# Fitting a helical minibinder to an ANTAR domain-containing protein

This site on a Streptomyces ANTAR domain-containing protein poses a problem of mixed chemistry. Small and hydrophobic helical residues lie among acids, amides and a loop bearing an arginine. A binder has to cover the nonpolar surface while compensating any polar groups it strips of water.

Target sequence: MSPSSPDPHTQSPAVSVDELVAELERVRAENRQLRQALASHAVIDQAIGVLTVLGRISPDDGFTVLREISQHTNIKLSAVAEHVLKYAQGAALPDVLLEEVRSALTRHTGGDRPL

Starting minibinder, 81 residues: SLERLYRVYPKIPRFSRNVYFGMIILARSLGVDLEELHRALERAADELERRGASSREIFRAAVRVFREAYRRRLRELAAAR

Backbone model:
């Protein structure tokens, strides 16, 4: 019985346990990096996503809606976005923001109103 | 579930990962079935891509899928009260 050709004599056709562990760690590291990038640049865009789902607004209108809320309440755009994100996660909106969010979604949609 | 988010994201070029993630954050907070949501998103995007639909059409279909999942979940919560 002759051995198969070697290395590239020592090609392994199967992935070892050590290689599987290394691949898992690469995937986990990538996931951590992606989560960090999302968090560090993300707040306004995530709030747009929340408003797009809460309202019947066009997704293209999301930034405009946030800007109107900011202008009408005199709260910085990024702070409005932070409040909207916290609201999506179960926190209360300050009354002035809740009223203005409802009003802004109404101005930019037809049909039944958001939450 | 993050890997599935990646598969849908390239097919929805009109919004950033962060906009898409914001929609997921809301769905998770309300207890939407995220696996079912991801399957519905993939089906809608794949079908429209096969038809040569514009990126805008694909994006709007994804938003409709999110909204339907959200509204279904709210009805479940209301019925449980």
């Amino acid at each position: 019985m002759s051995p198969s050709s070697p290395d590239p004599h020592t090609q392994s056709p199967a992935v070892s346990v050590d290689e599987l562990v290394a691949e898992l760690e690469r995937v986990r590291a990538e996931n951590r990096q992606l989560r960090q990038a999302l968090a560090s640049h993300a707040v306004i865009d995530q709030a747009i996503g929340v408003l797009t789902v809460l309202g019947r607004i066009s997704p293209d209108d999301g930034f405009t809606v946030l800007r109107e809320i900011s202008q009408h309440t005199n709260i910085k755009l990024s702070a409005v976005a932070e409040h909207v994100l916290k609201y999506a996660q179960g926190a209360a909106l300050p009354d002035v923001l809740l009223e203005e969010v409802r009003s802004a979604l109404t101005r930019h949609t037809g049909g039944d109103r958001p939450l | 579930s993050l890997e599935r988010l990646y598969r849908v994201y390239p097919k929805i070029p009109r919004f950033s990962r962060n906009v898409y993630f914001g929609m997921i954050i809301l769905a998770r907070s309300l207890g939407v079935d995220l696996e079912e949501l991801h399957r519905a998103l993939e089906r809608a995007a794949d079908e429209l891509e096969r038809r040569g639909a514009s990126s805008r059409e694909i994006f709007r279909a994804a938003v409709r899928v999110f909204r339907e999942a959200y509204r279904r979940r709210l009805r479940e919560l209301a019925a449980a009260r």

All structures and binding effects here are computed with a model, not measured.

The binder meets the target through its second and fourth helices. Each trial makes substitutions in the current lead, the best design so far, and is judged against it. Residues belong to the binder unless marked as the target's.

## Trial 1: arginine 17 to phenylalanine, arginine 67 to valine

Arg17 has no steady target contact, while Arg67 hydrogen-bonds to the backbone of target Thr52 and Ile57 and rests against target Arg56. The substituted form is predicted to perform worse than the starting design. The model cannot place it confidently. Valine cannot make those hydrogen bonds, a plausible cause, although Phe17 may contribute.

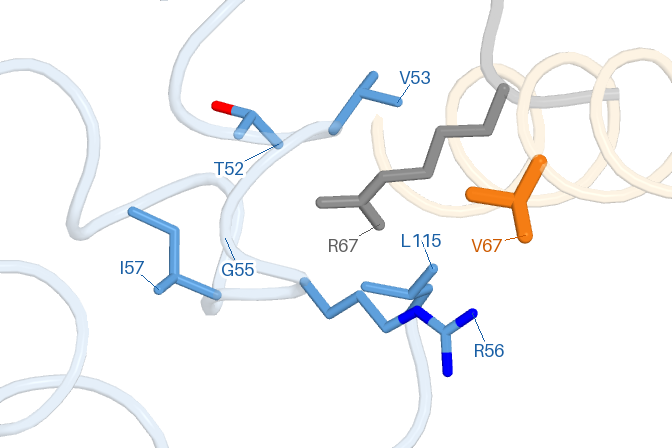
Arginine 67 to valine near target Thr52, Arg56 and Ile57, with the old side chain gray, the new one orange and target residues blue. Here and below, any dashes link polar atoms that lie close in one sampled model; the discussion ignores those that don't recur across predictions.

## Trial 2: tyrosine 6 to leucine, leucine 74 to glutamate

Tyr6, in helix 1, makes no lasting contact, and Leu74 touches target Leu115. In silico, the pair looks like a wash, so the starting design remains the current lead. Neither new residue engages the target, suggesting that the Leu74 contact contributes little.

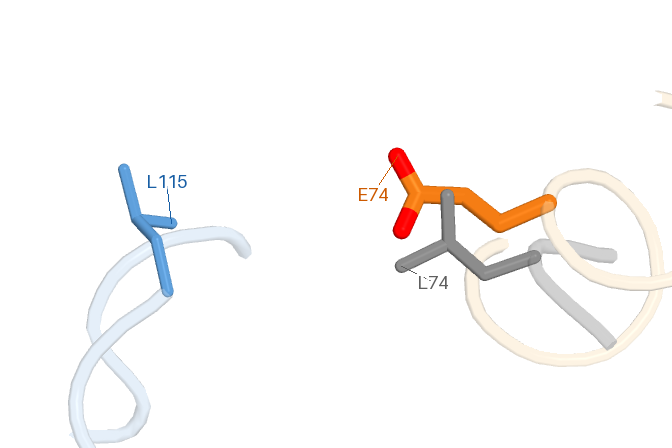
Leucine 74 to glutamate beside target Leu115.

## Trial 3: phenylalanine 21 to lysine

Phe21, in helix 2, lies against target Gln46. The lysine variant is a stronger predicted hit and becomes the current lead.

Lys21 keeps the same partner. Elsewhere, Arg60 and Arg67 gain salt bridges to target Asp112, and target Val53 exchanges its contact with Leu26 for one with Arg67. A flexible chain with a polar tip may suit the neighboring amide better than an aromatic ring does, but the local contact alone does not explain the gain.

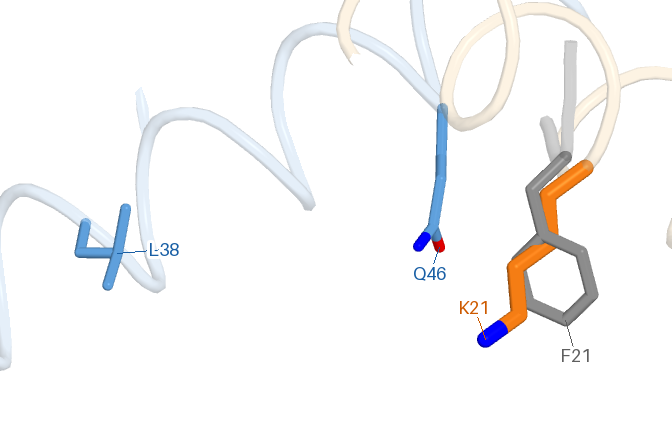
Phenylalanine 21 to lysine near target Leu38 and Gln46.

## Trial 4: lysine 21 to asparagine, isoleucine 25 to phenylalanine

Lys21 meets target Gln46 and, one turn along, Ile25 meets target Gln89. With both substitutions in place, predicted binding is much weaker than for the current lead. No reliable bound structure emerges. Asparagine may be too short or phenylalanine too bulky; the trial cannot separate them.

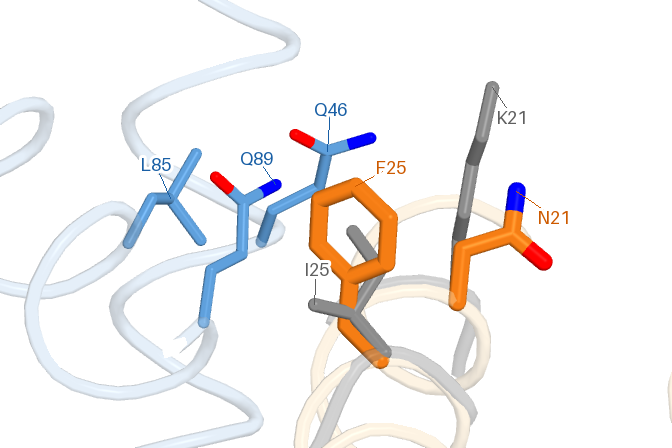
Lysine 21 to asparagine and isoleucine 25 to phenylalanine near target Gln46, Leu85 and Gln89.

## Trial 5: asparagine 18 to histidine, valine 19 to phenylalanine

Asn18 contacts target Ala42 and Asp45, and Val19 contacts target Asp45, Ile48 and Gly49. This form performs worse than the current lead in the model. The rings keep those partners except target Gly49, but Arg60 and Arg67 lose their salt bridges to target Asp112. Extra bulk on helix 2 may disturb how helix 4 sits.

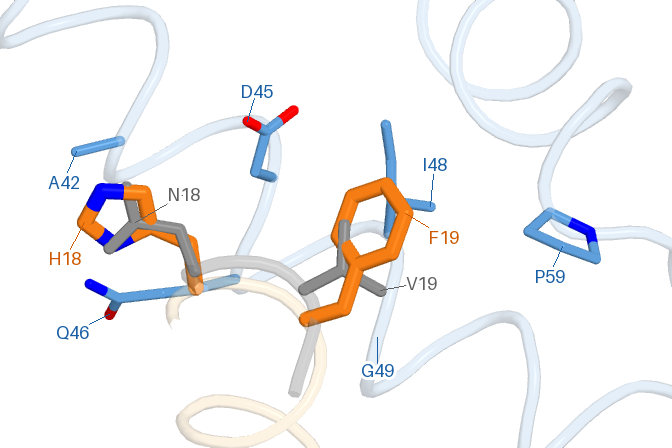
Asparagine 18 to histidine and valine 19 to phenylalanine near target Ala42, Asp45 and Ile48.

## Trial 6: glycine 22 to alanine, valine 63 to tryptophan

Gly22 grazes target Gln46 and Val50, while Val63, in helix 4, sits against target Thr52. Computationally, this looks like a large downgrade, with no dependable placement on the target. Both substitutions add volume, so either could hold the helices off the surface.

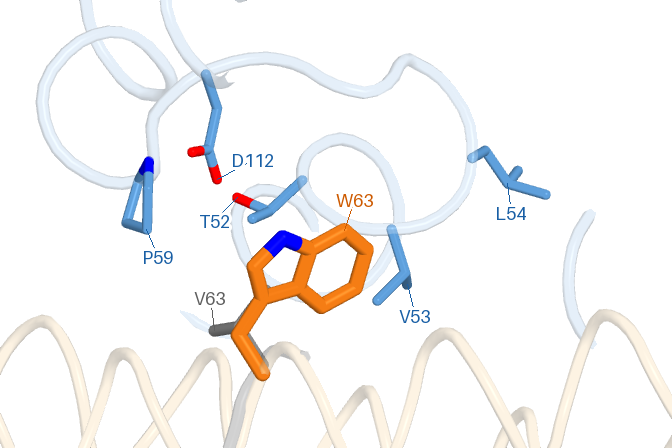
Valine 63 to tryptophan, overlaid on the earlier pose, near target Thr52, Val53 and Pro59.

## Trial 7: glycine 22 to leucine

Here only Gly22 changes, at its light contact with target Gln46 and Val50. The leucine variant is a far weaker predicted hit than the current lead, and its binding position is uncertain. Glycine probably lets the two proteins' helices approach closely, leaving no room for leucine. Sparse contacts need not mean spare space.

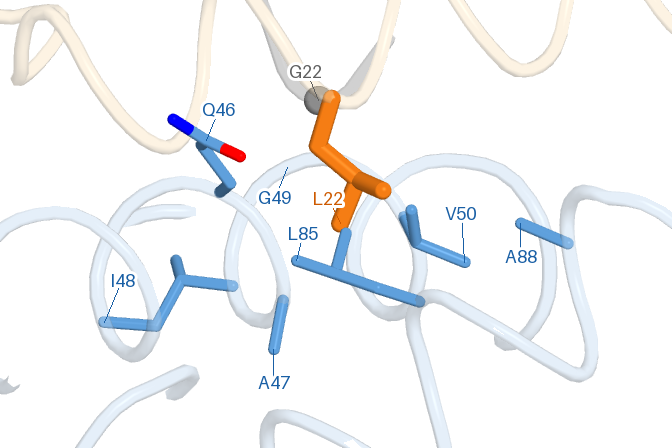
Glycine 22 to leucine, overlaid on the earlier pose, near target Gln46, Gly49 and Val50.

## Trial 8: methionine 23 to glutamate

Met23, in helix 2, covers target Gly49 and Val53. With glutamate in place, computed binding is much weaker than for the current lead. The model finds no convincing complex. The likely cost is burying a carboxylate on a nonpolar patch that offers no compensating charge.

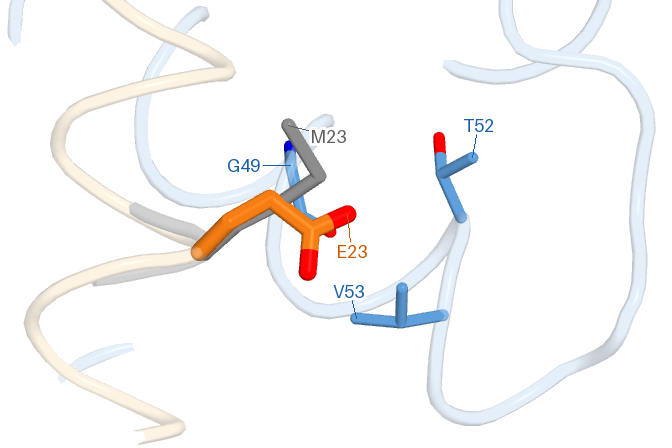
Methionine 23 to glutamate, overlaid on the earlier pose, near target Gly49, Thr52 and Val53.

## Trial 9: phenylalanine 15 to glycine, asparagine 18 to threonine

Phe15 has no steady partner, while Asn18 touches target Ala42 and Asp45. This form is predicted to perform far worse than the current lead, and its contacts cannot be assigned reliably. Threonine branches next to the backbone and may fit helix 2 poorly here, but neither substitution is tested alone.

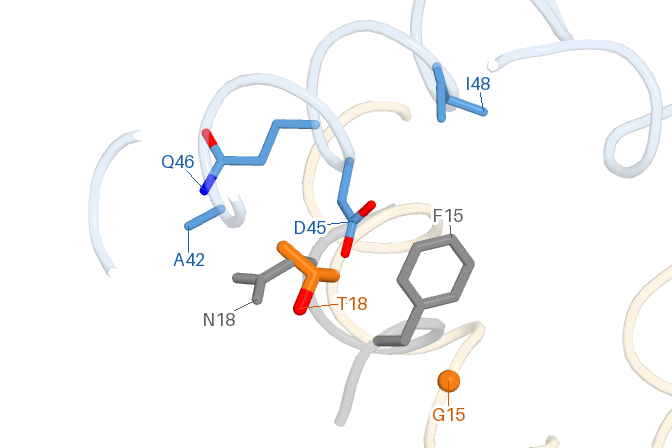
Phenylalanine 15 to glycine and asparagine 18 to threonine near target Ala42, Asp45 and Ile48.

## Trial 10: asparagine 18 to tyrosine, serine 29 to glycine

Asn18 lies against target Ala42 and Asp45. Ser29 hydrogen-bonds to the backbone of target Ala88 and touches target Gln89. In silico, the pair looks like an upgrade, and both substitutions enter the current lead.

Tyr18 retains both partners, Gly29 gives up the hydrogen bond, and Leu26 gains contact with target Val50 and Val53. A broader face at 18, less bulk at 29, or both may settle helix 2 onto the hydrophobic patch.

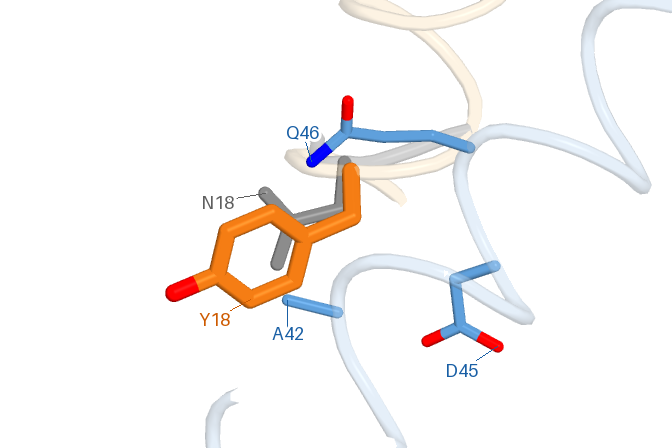
Asparagine 18 to tyrosine near target Ala42, Asp45 and Gln46.

## Trial 11: isoleucine 25 to asparagine, arginine 60 to valine

Ile25 touches target Gln89, and Arg60 now rests on target Leu115. The variant is a much weaker predicted hit than the current lead, without a trustworthy bound arrangement. Lost nonpolar surface at 25 or lost reach and charge at 60 could be responsible.

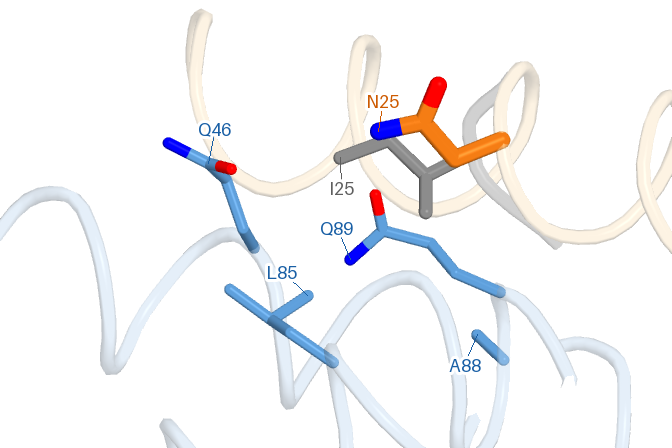
Isoleucine 25 to asparagine, overlaid on the earlier pose, near target Leu85, Ala88 and Gln89.

## Trial 12: valine 19 to arginine, phenylalanine 59 to glutamate

Val19 contacts target Asp45 and Ile48, while Phe59 lies on target Pro59. With both substitutions, modelled binding is far weaker than for the current lead.

Arg19 forms a salt bridge with target Asp45, but Glu59 only brushes the proline, and Leu26 loses target Val50 and Val53. The new ion pair apparently cannot repay the lost hydrophobic packing.

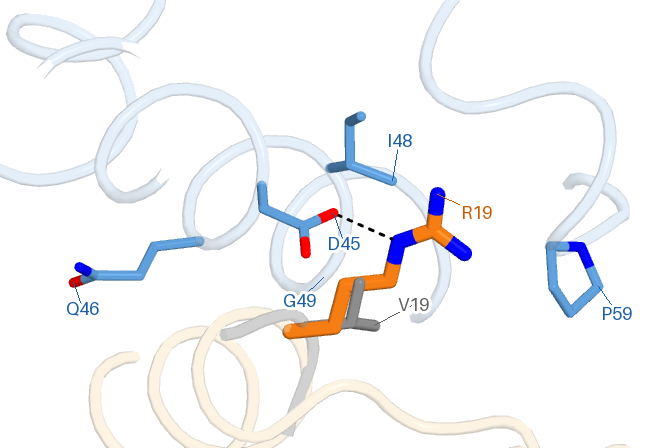
Valine 19 to arginine near target Asp45, Ile48 and Gly49.

## Trial 13: tyrosine 18 to isoleucine, glycine 22 to histidine

Tyr18 covers target Ala42 and Asp45, and Gly22 skims target Gln46, Gly49 and Val50. This form performs far worse than the current lead in the model, which cannot settle on a complex. Histidine probably crowds position 22, as inferred for leucine, and branching at 18 may add to the cost.

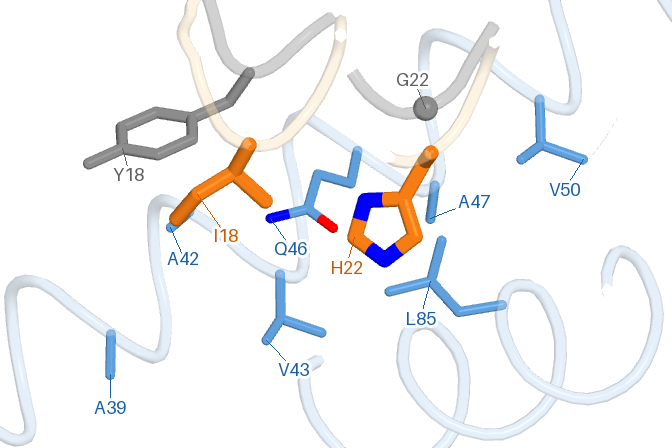
Tyrosine 18 to isoleucine and glycine 22 to histidine, overlaid on the earlier pose, near target Ala42, Gln46 and Val50.

## Trial 14: tyrosine 18 to lysine, glycine 29 to threonine

Tyr18 meets target Ala42 and Asp45, while Gly29 just reaches target Ala88 and Gln89. The calculation points to a large downgrade.

Thr29 hydrogen-bonds to the backbone of target Ala88, but Lys18 loses target Asp45 despite their opposite charges. Leu26 leaves target Val50 and Val53, and Arg67 moves a backbone hydrogen bond from target Ile57 to target Val53. Together with trial 10, this suggests that seating Leu26 matters more than a hydrogen bond at 29.

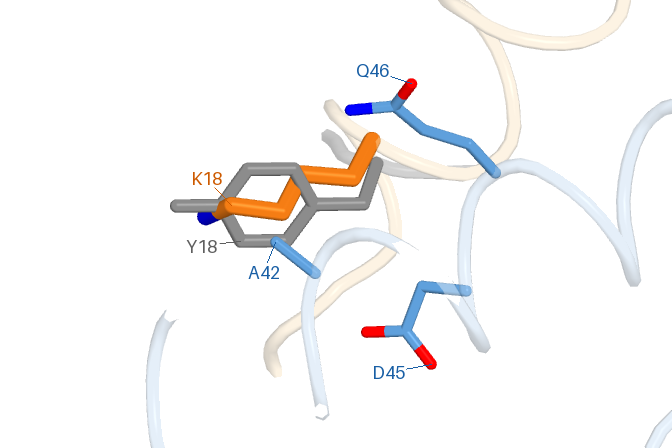
Tyrosine 18 to lysine near target Ala42, Asp45 and Gln46.

## Trial 15: tyrosine 18 to threonine, leucine 26 to phenylalanine

Tyr18 rests on target Ala42 and Asp45, and Leu26 nestles among target Val50, Val53, Leu54 and Ala88. The variant is a far weaker predicted hit than the current lead, with no clear docking geometry. A rigid ring may not fit leucine's niche, though Thr18, also present in trial 9, is another suspect.

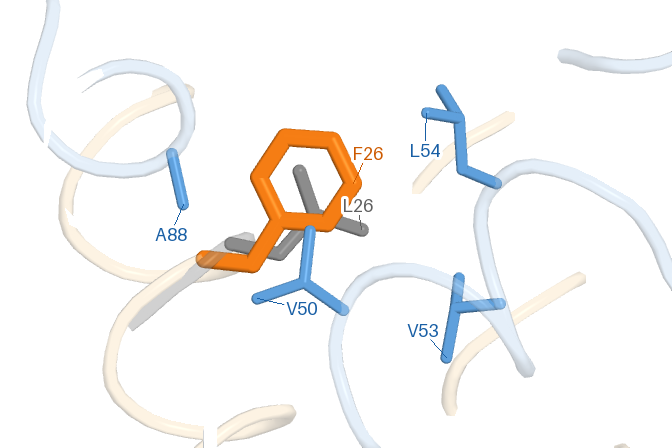
Leucine 26 to phenylalanine among target Val50, Val53, Leu54 and Ala88.

## Trial 16: phenylalanine 59 to tyrosine, arginine 67 to proline

Phe59 contacts target Pro59. Arg67 hydrogen-bonds to the backbone of target Thr52 and Ile57, touches target Val53 and pairs with target Asp112. With both replaced, predicted binding is much weaker than for the current lead.

The binder shifts. Tyr59 touches target Ser58 and Pro59, while Pro67 holds no steady contact. Proline is the likelier cause, since it removes arginine's network and tends to distort helices.

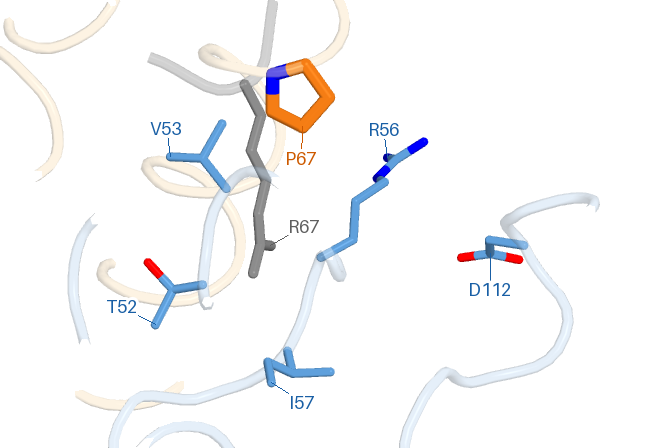
Arginine 67 to proline near target Thr52, Ile57 and Asp112.

## Trial 17: glycine 22 to leucine, arginine 67 to glutamine

Gly22 lies close to target Gln46, Gly49 and Val50, and Arg67 links the target's backbone with target Asp112. This form is expected to perform far worse than the current lead, and no credible complex results. Leu22 alone brings a large predicted loss, so we learn little about Gln67.

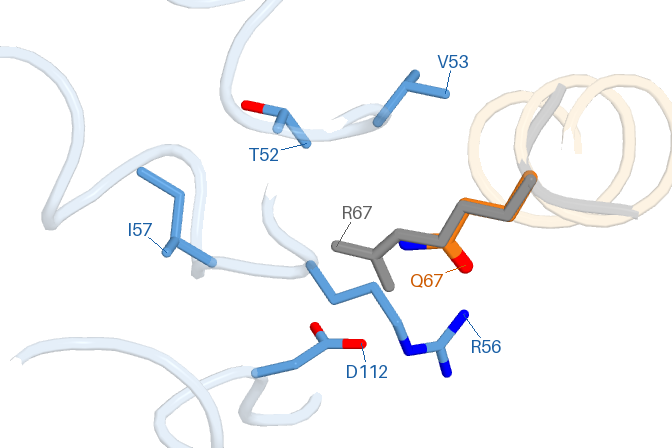
Arginine 67 to glutamine, overlaid on the earlier pose, near target Thr52, Ile57 and Asp112.

## Trial 18: phenylalanine 15 to glycine, arginine 71 to glutamate

Phe15 lacks a steady partner, and Arg71, in helix 4, sits near the like charge of target Arg56. In silico, this looks like a large upgrade, and both substitutions are kept.

Glu71 forms a salt bridge with target Arg56, while Gly15 grazes target Asp45. Turning repulsion into attraction is the likeliest explanation, although the two effects are not separated. Gly15 is tolerated here, which points toward Thr18 as the difficulty in trial 9.

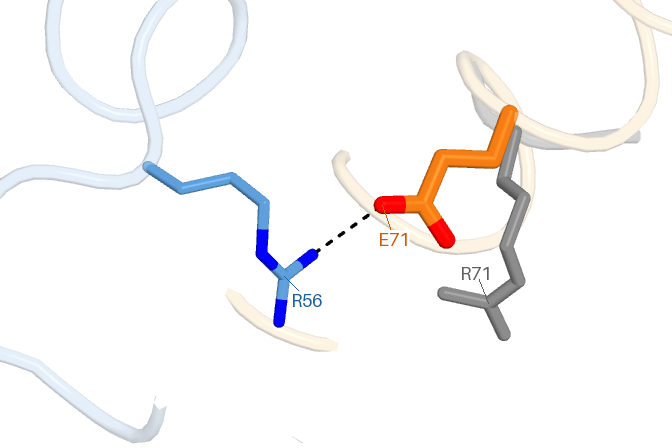
Arginine 71 to glutamate beside target Arg56.

## The resulting design

The trial 18 variant is the best overall, with a confidently modelled interface and far better predicted binding than the start. Its substituted residues are Gly15, Tyr18, Lys21, Gly29 and Glu71.

Final sequence: SLERLYRVYPKIPRGSRYVYKGMIILARGLGVDLEELHRALERAADELERRGASSREIFRAAVRVFREAYERRLRELAAAR

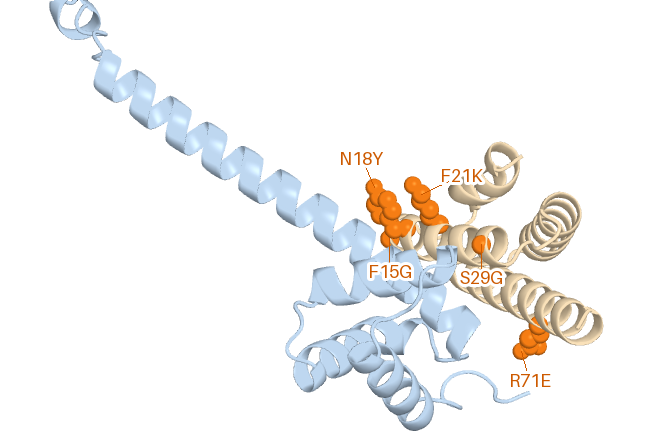
The final complex, with the target pale blue, the binder pale orange and side chains that differ from the start as orange spheres.

## What this target wants from a binder

On helix 2, the predictions favor a close nonpolar fit: glycine at 22, Met23 over target Gly49 and Val53, and Leu26 among target Val50, Val53, Leu54 and Ala88. Around this core they favor aliphatic Val19 and Ile25, lysine at 21 beside target Gln46, and aromatic Tyr18 together with Gly29.

On helix 4, they favor Phe59 on target Pro59, compact Val63 on target Thr52, and complementary charges. Binder Arg56 pairs with target Asp60, Glu71 pairs with target Arg56, and Arg67 reaches both the target's backbone and target Asp112.

The clearest things to avoid, each tested alone, are bulk at 22 and an acid at 23. Paired substitutions caution less firmly against threonine or isoleucine at 18, aromatic rings at 19, 25, 26 or 63, replacing Arg67, and gaining a polar contact at the expense of hydrophobic packing.